# Mutations in a minibinder against Immunity protein 50 from Flavobacteriales

Target sequence: MRMKFVDLFEHAIKLGFKTIPVEEQYYKMTFETNDSLNIEISFPNDTIDEDLGDNVNIDWDYRIKNKENVEIHREWFDYYSGNAKTKIENMQSDIFIYINNFANSKFKIIQRSALSLFGVKFFKYKELIFE

Starting binder: MRSRSRGLSEPTPVVDADGRDRLLVLSAMTIERDDDGRVTRRPRFALVDADGRETEVDEDEVIEALLRR

This is the structural model for those sequences.
């Protein structure tokens, strides 16, 4: 069963998220944590044509900014299998999980390495961990 | 169902098996969520040529490319 965008927005507002004026093709939501970090979430709006099949590019991101408005972390997700309906449903489910965690959980940003060779760490990246 | 996160790391100059200069990148992190909410992340690597074309490579190829440089 597909969650409608209105249901996602209503849930986000109940959690304390605020909306920013929508650009032509996407929605944006924001949330300030108890530690004065600003969460920004961007995702496609209702104008996506579900009949495009697996050619449609569906993506969304979140960004975390500190109180000086400096971005300290970002994750950008795309969906590369399934038709447009499946991609949208999976995106909505993922966003639902993230907004719940941002509103209800503490988190930390840790540095990981995708490959370690002879004790040398390569491909360092940041990962968000909800506690 | 799978998604991926992108734009994760800085490219690394390497020489591929054919002796051509390429950029080695962590191209994506494949994300799999199960019904319990458990998340598995798997790195995906690629060689990028001068035209920006990406060719996915497995971990063994990544290691060989790093040892060649």
């Amino acid at each position: 069963m597909r969650m409608k965008f209105v249901d996602l927005f209503e849930h986000a507002i109940k959690l304390g998220f605020k909306t920013i004026p929508v650009e032509e093709q996407y929605y944006k939501m924001t949330f300030e944590t108890n530690d004065s970090l600003n969460i920004e979430i961007s995702f496609p709006n209702d104008t996506i044509d579900e009949d495009l099949g697996d050619n449609v590019n569906i993506d969304w991101d979140y960004r975390i900014k500190n109180k000086e408005n400096v971005e300290i972390h970002r994750e950008w997700f795309d969906y590369y299998s399934g038709n447009a309906k499946t991609k949208i449903e999976n995106m909505q489910s993922d966003i639902f999980i993230y907004i719940n965690n941002f509103a209800n959980s503490k988190f930390k940003i840790i540095q990981r390495s995708a490959l370690s060779l002879f004790g040398v760490k390569f491909f360092k990246y940041k990962e968000l961990i909800f506690e | 169902m799978r998604s991926r996160s992108r734009g994760l790391s800085e490219p690394t100059p390497v020489v591929d098996a054919d002796g051509r200069d390429r950029l080695l990148v962590l191209s994506a992190m494949t994300i799999e969520r199960d019904d319990d909410g458990r998340v598995t992340r798997r790195p995906r690597f690629a060689l990028v040529d001068a035209d920006g074309r990406e060719t996915e490579v497995d971990e063994d190829e990544v290691i060989e490319a790093l040892l060649r440089r």

All structures and effects on binding below are a model's predictions, not measured results.

## L8->P/R41->Y

The L8->P/R41->Y mutant seemed, by prediction, to bind less strongly than the starting design. Binder R41 had formed salt bridges with target E75 and E127, while loop residue L8 had only grazed target K124 and Y125. The mutant could not be placed reliably. Removing a positive charge beside two glutamates was a plausible cause, though proline may also have strained the loop. The starting binder remained the working design.

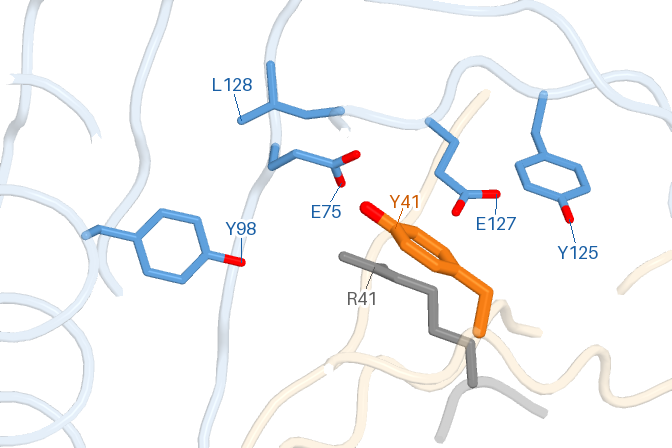
Binder R41->Y near target E75, Y125 and E127, with the old side chain gray, the new one orange and target residues blue. The close-ups each come from a single predicted structure, whose polar contacts are dashed; the text counts only contacts that most of the models share.

## R33->V/R41->V

R33->V/R41->V appeared severely detrimental to predicted binding and was dropped. Binder R33, on strand 3, had paired with target D94, and binder R41, on strand 4, with target E75 and E127. Short, neutral valines can form none of these salt bridges, which may explain why no dependable complex emerged.

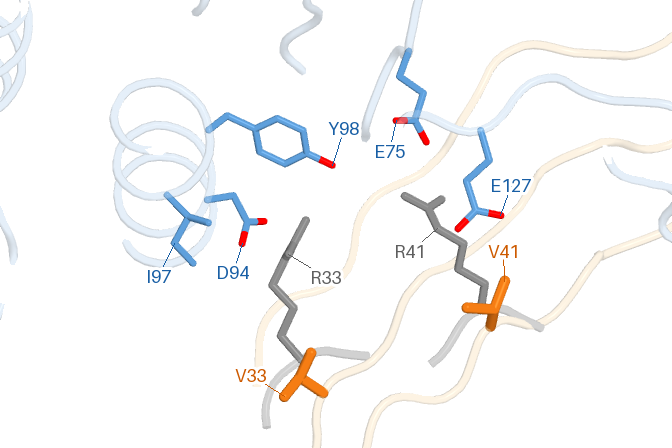
R33->V/R41->V laid onto the earlier pose, near target E75, D94 and E127.

## S5->Y/T12->Y/L26->G/F45->I

The S5->Y/T12->Y/L26->G/F45->I mutant was expected to lose affinity and was not kept. Binder L26 had rested against target A114, F123 and Y125, with binder F45 also meeting F123. Binder S5 had touched target F77, and binder T12 had skimmed target F123. The new binding mode was uncertain. Glycine probably hollowed out the hydrophobic cluster, but any of the four mutations could have contributed.

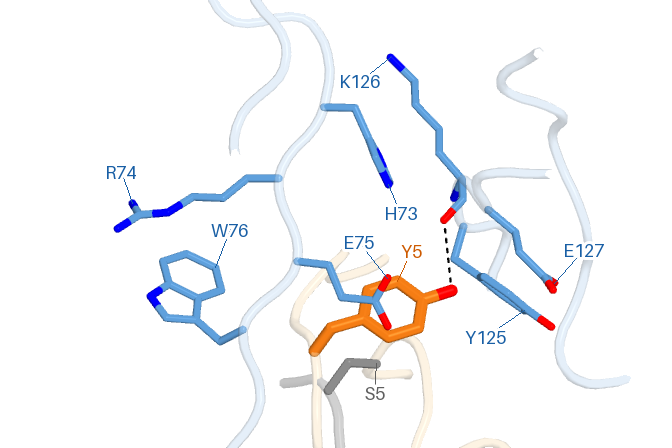
S5->Y near target H73, E75, W76 and Y125.

## R6->D/M29->I

In silico, the affinity of R6->D/M29->I improved, and it became the working design. Binder position 6 stayed against target W76, although the aspartate sat close to the like charge of target E71. Binder I29 kept methionine's contact with target Y125. The new contacts lay at the start of strand 1: binder M1 reached target F77 and D94, and binder R2 formed a backbone hydrogen bond with target D78. Better seating of this strand may have outweighed the repulsion, but neither mutation could be credited alone.

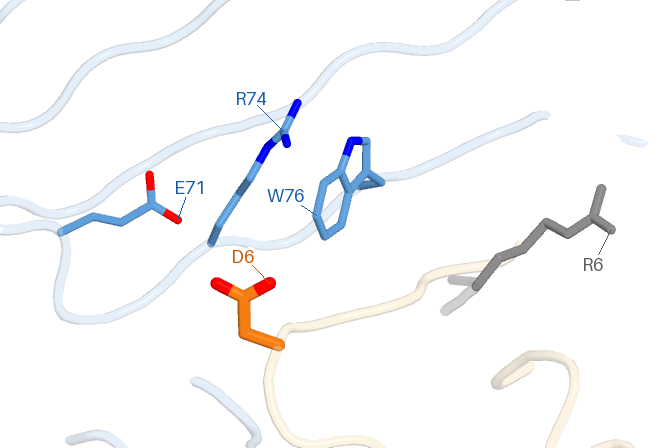
R6->D near target E71, R74 and W76, with the old binder laid onto the new pose.

## T12->V/R44->S

For T12->V/R44->S, the prediction was affinity parity, so the working design stood. On binder strand 2, V12 settled against target F123, which threonine had only brushed. Binder position 44 made no lasting contact in either form. Binder R4 and L67 gained contacts with target D78 and F118, respectively, without evident benefit.

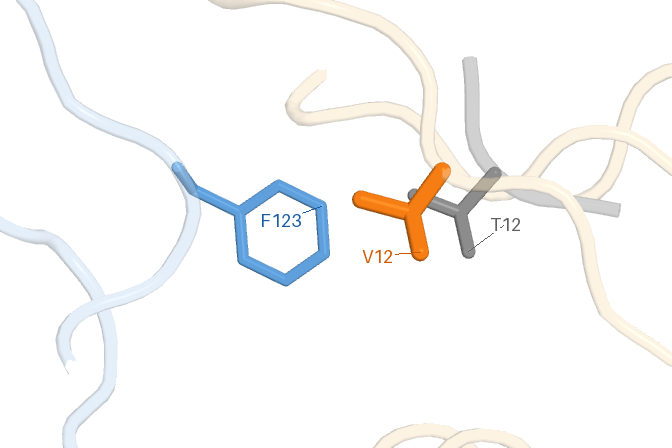
T12->V beside target F123.

## L26->F/I29->T

In the model, L26->F/I29->T seemed to bind less strongly than the working design and was set aside. Both strand 3 residues had lain against target Y125, with binder L26 also covering target A114 and F123. No trustworthy pose was found. Phenylalanine may have crowded this patch, or polar threonine may have covered the tyrosine ring poorly.

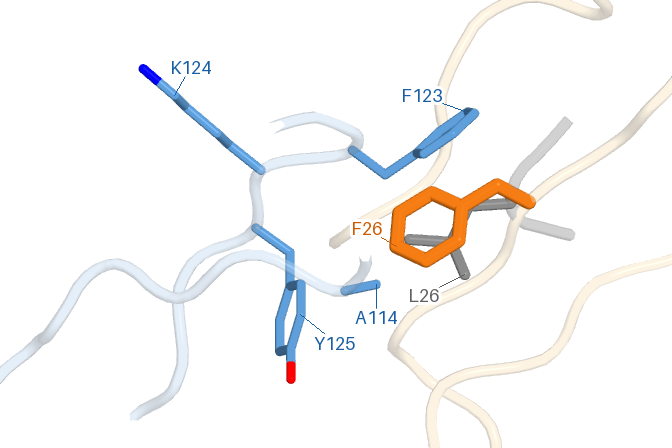
L26->F near target A114, F123 and Y125.

## D6->W/V25->Q/I31->H/E32->I

D6->W/V25->Q/I31->H/E32->I appeared inconsequential for predicted binding and was not carried forward. Binder W6 lay against target R74 and W76 and removed the like-charge pairing with target E71. Binder H31 traded isoleucine's contact with target F77 for a hydrogen bond to target E127, while binder positions 25 and 32 stayed peripheral. Costs elsewhere may have offset any gains: binder M1 lost target D94, binder F45 lost target A114, and binder R41 approached the positive target R112.

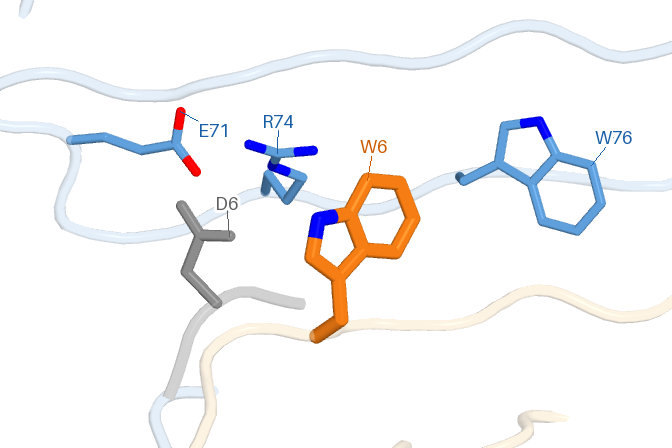
D6->W near target E71, R74 and W76.

## L26->Y/P43->V

The L26->Y/P43->V mutant was predicted to lose much of its affinity and was discarded. Binder L26 and P43, on strands 3 and 4, had both contacted target A114, and the mutant had no reliable placement. As with phenylalanine, a ring at position 26 may have been too bulky, although losing the proline could also have altered strand 4.

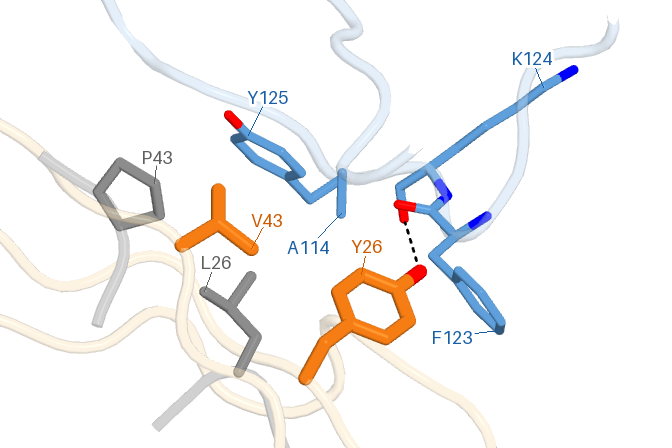
L26->Y/P43->V near target A114, F123 and Y125.

## S5->M/T12->V/S27->T/D58->S

The computed affinity of S5->M/T12->V/S27->T/D58->S improved over the working design, and all four mutations were kept. Binder S5 had by then only skimmed the target, whereas the longer M5 reached target E75 and Y125. Binder V12 again met target F123, and binder positions 27 and 58 made no persistent contact before or after. Since T12->V had earlier been part of a neutral mutant, M5 was the likeliest contributor, though it was not tested alone.

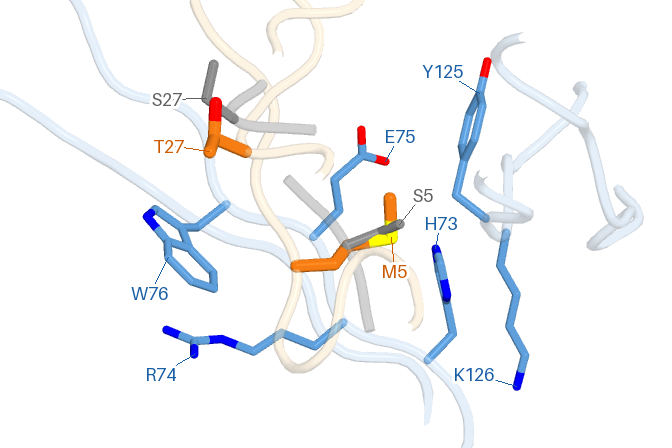
S5->M/S27->T with target E75, W76 and Y125.

## M1->S/R4->M

M1->S/R4->M gave a predicted affinity loss and was rejected. Binder M1 had contacted target F77, Y79 and D94, and serine held none of them. Binder R4 had made a backbone hydrogen bond with target W76 and a salt bridge with target D78, whereas methionine only brushed target R74 and W76. The binder shifted, and its R2 lost hold of target D78 and Y80. New contacts on strands 3 and 4 apparently could not compensate for a loosened strand 1.

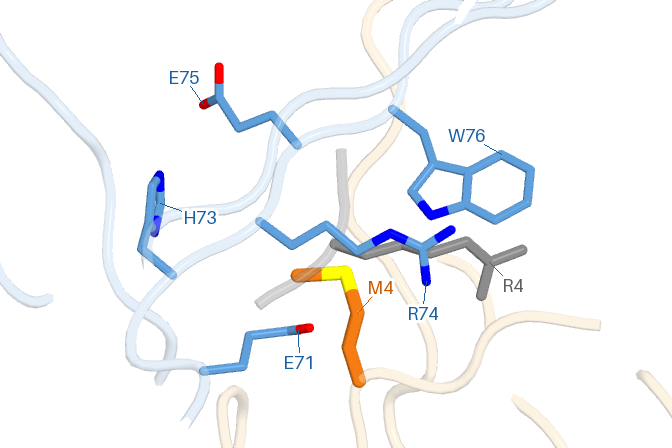
R4->M near target R74, E75 and W76, with the old binder laid onto the new pose.

## R4->L/R33->M

As modelled, R4->L/R33->M seemed to bind less strongly, leaving the working design unchanged. Binder L4 only grazed target E75 and W76, without arginine's backbone hydrogen bond or salt bridge. Binder M33 gave up the bridge to target D94. Although binder R41 gained a bridge to target E75, two fewer positive charges probably suited this acidic face poorly.

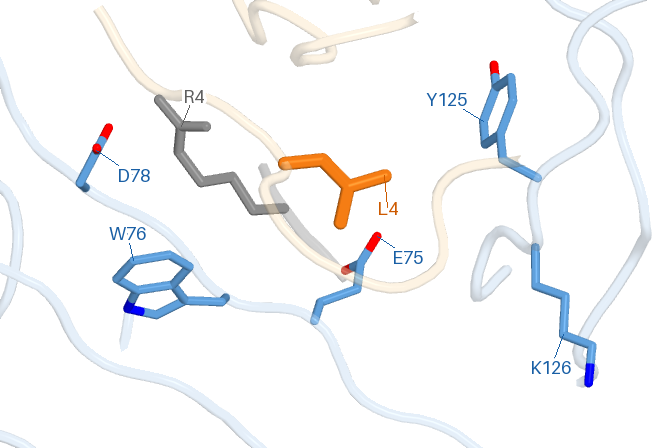
R4->L near target E75, W76 and D78.

## F45->Y/I63->P

F45->Y/I63->P appeared highly detrimental to computed binding and was dropped. Binder F45 had touched target A114 and F123, and binder I63 had nestled against target L115 and L117. No credible complex was obtained. Proline lacks the backbone NH that a helix needs and may have disrupted the binder's helix, while tyrosine may have pushed a hydroxyl into a nonpolar patch.

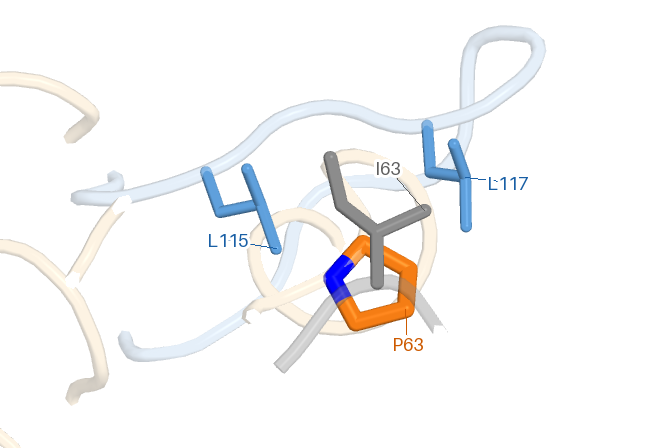
I63->P laid onto the earlier pose, near target L115 and L117.

## M5->I/G7->A

The M5->I/G7->A mutant was expected to gain affinity and became the working design. Binder I5 contacted target H73, E75 and E127, where methionine had met target E75 and Y125. Branched isoleucine favors strands, and binder A7, which like glycine made no lasting contact, may have stiffened the adjoining loop. Their effects could not be separated. Binder R33 gained a salt bridge to target E75, while binder R4 lost its bridge to target D78.

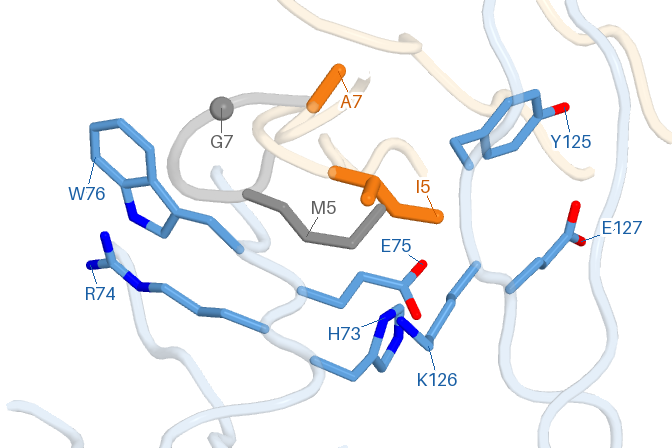
M5->I/G7->A with target H73, E75, Y125 and E127.

## L26->Y/R69->Y

In silico, the affinity of L26->Y/R69->Y declined sharply, and the mutant was discarded. Its placement was unresolved. The binder's terminal R69 had scarcely reached target F122, so suspicion fell on replacing binder L26 against target A114, F123 and Y125. Tyrosine there had now accompanied a large loss with two different partner mutations.

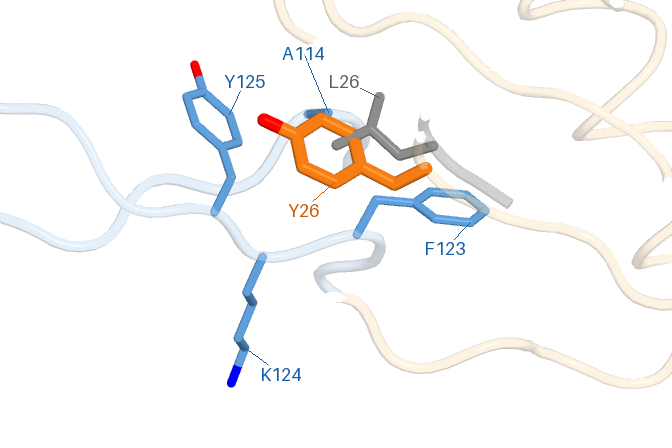
L26->Y laid onto the earlier pose, near target A114, F123 and Y125.

## S3->L/A50->E

For S3->L/A50->E, the prediction was an affinity loss, and neither mutation was kept. Binder L3 still touched target E75 and F77 but lacked serine's hydrogen bond to that glutamate. Binder M1, R2 and R4 gained contacts, while binder I5 lost target H73, E75 and E127, suggesting that the larger side chain had reseated strand 1. Binder position 50 stayed out of steady contact.

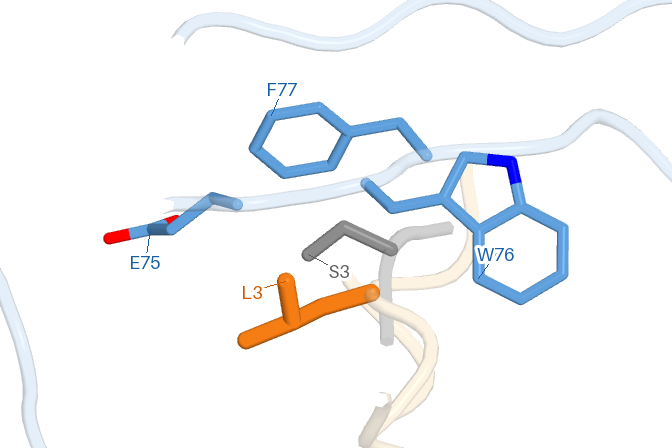
S3->L near target E75, W76 and F77.

## R4->K/I29->V

R4->K/I29->V seemed, by prediction, to bind about as strongly as the working design, which was retained. Binder K4 kept the backbone hydrogen bond to target W76 and also leaned on that residue, while binder V29 stayed against target Y125. These conservative mutations preserved charge and branching, respectively, which probably explained the tolerance.

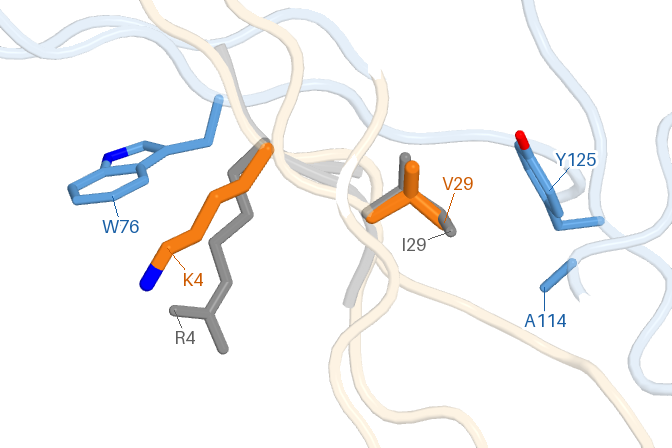
R4->K/I29->V with target W76, A114 and Y125.

## Final design: S5->I/R6->D/G7->A/T12->V/S27->T/M29->I/D58->S

The best design overall came from the M5->I/G7->A step and was predicted to bind far better than the start.

Final binder: MRSRIDALSEPVPVVDADGRDRLLVLTAITIERDDDGRVTRRPRFALVDADGRETEVSEDEVIEALLRR

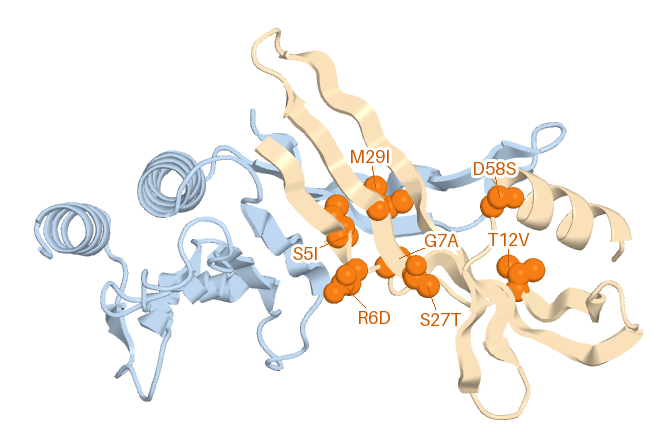
The final complex, with the target pale blue, the binder pale orange and side chains that differ from the start as orange spheres.

## What the predictions favored

The predictions favored a binder strand paired with the target's H73 to D78 strand. Its preferred side chains were a long nonpolar M1, a small hydrogen-bonding S3, a positive arginine or lysine at position 4, and an aliphatic residue at position 5, with isoleucine in the best design. Binder R33 and R41 supplied positive partners for target E75 and E127.

They also favored hydrophobic cover for target A114, F123 and Y125, centered on binder L26 and supported by V12, L24, I29 and F45. From the binder's helix, I63, L66 and L67 extended this cover over target L115, L117 and F122.

Mutations to avoid, each seen only alongside others, were glycine or aromatics at binder position 26, neutral replacements at 4, 33 or 41, serine at 1, leucine at 3, and proline in the helix.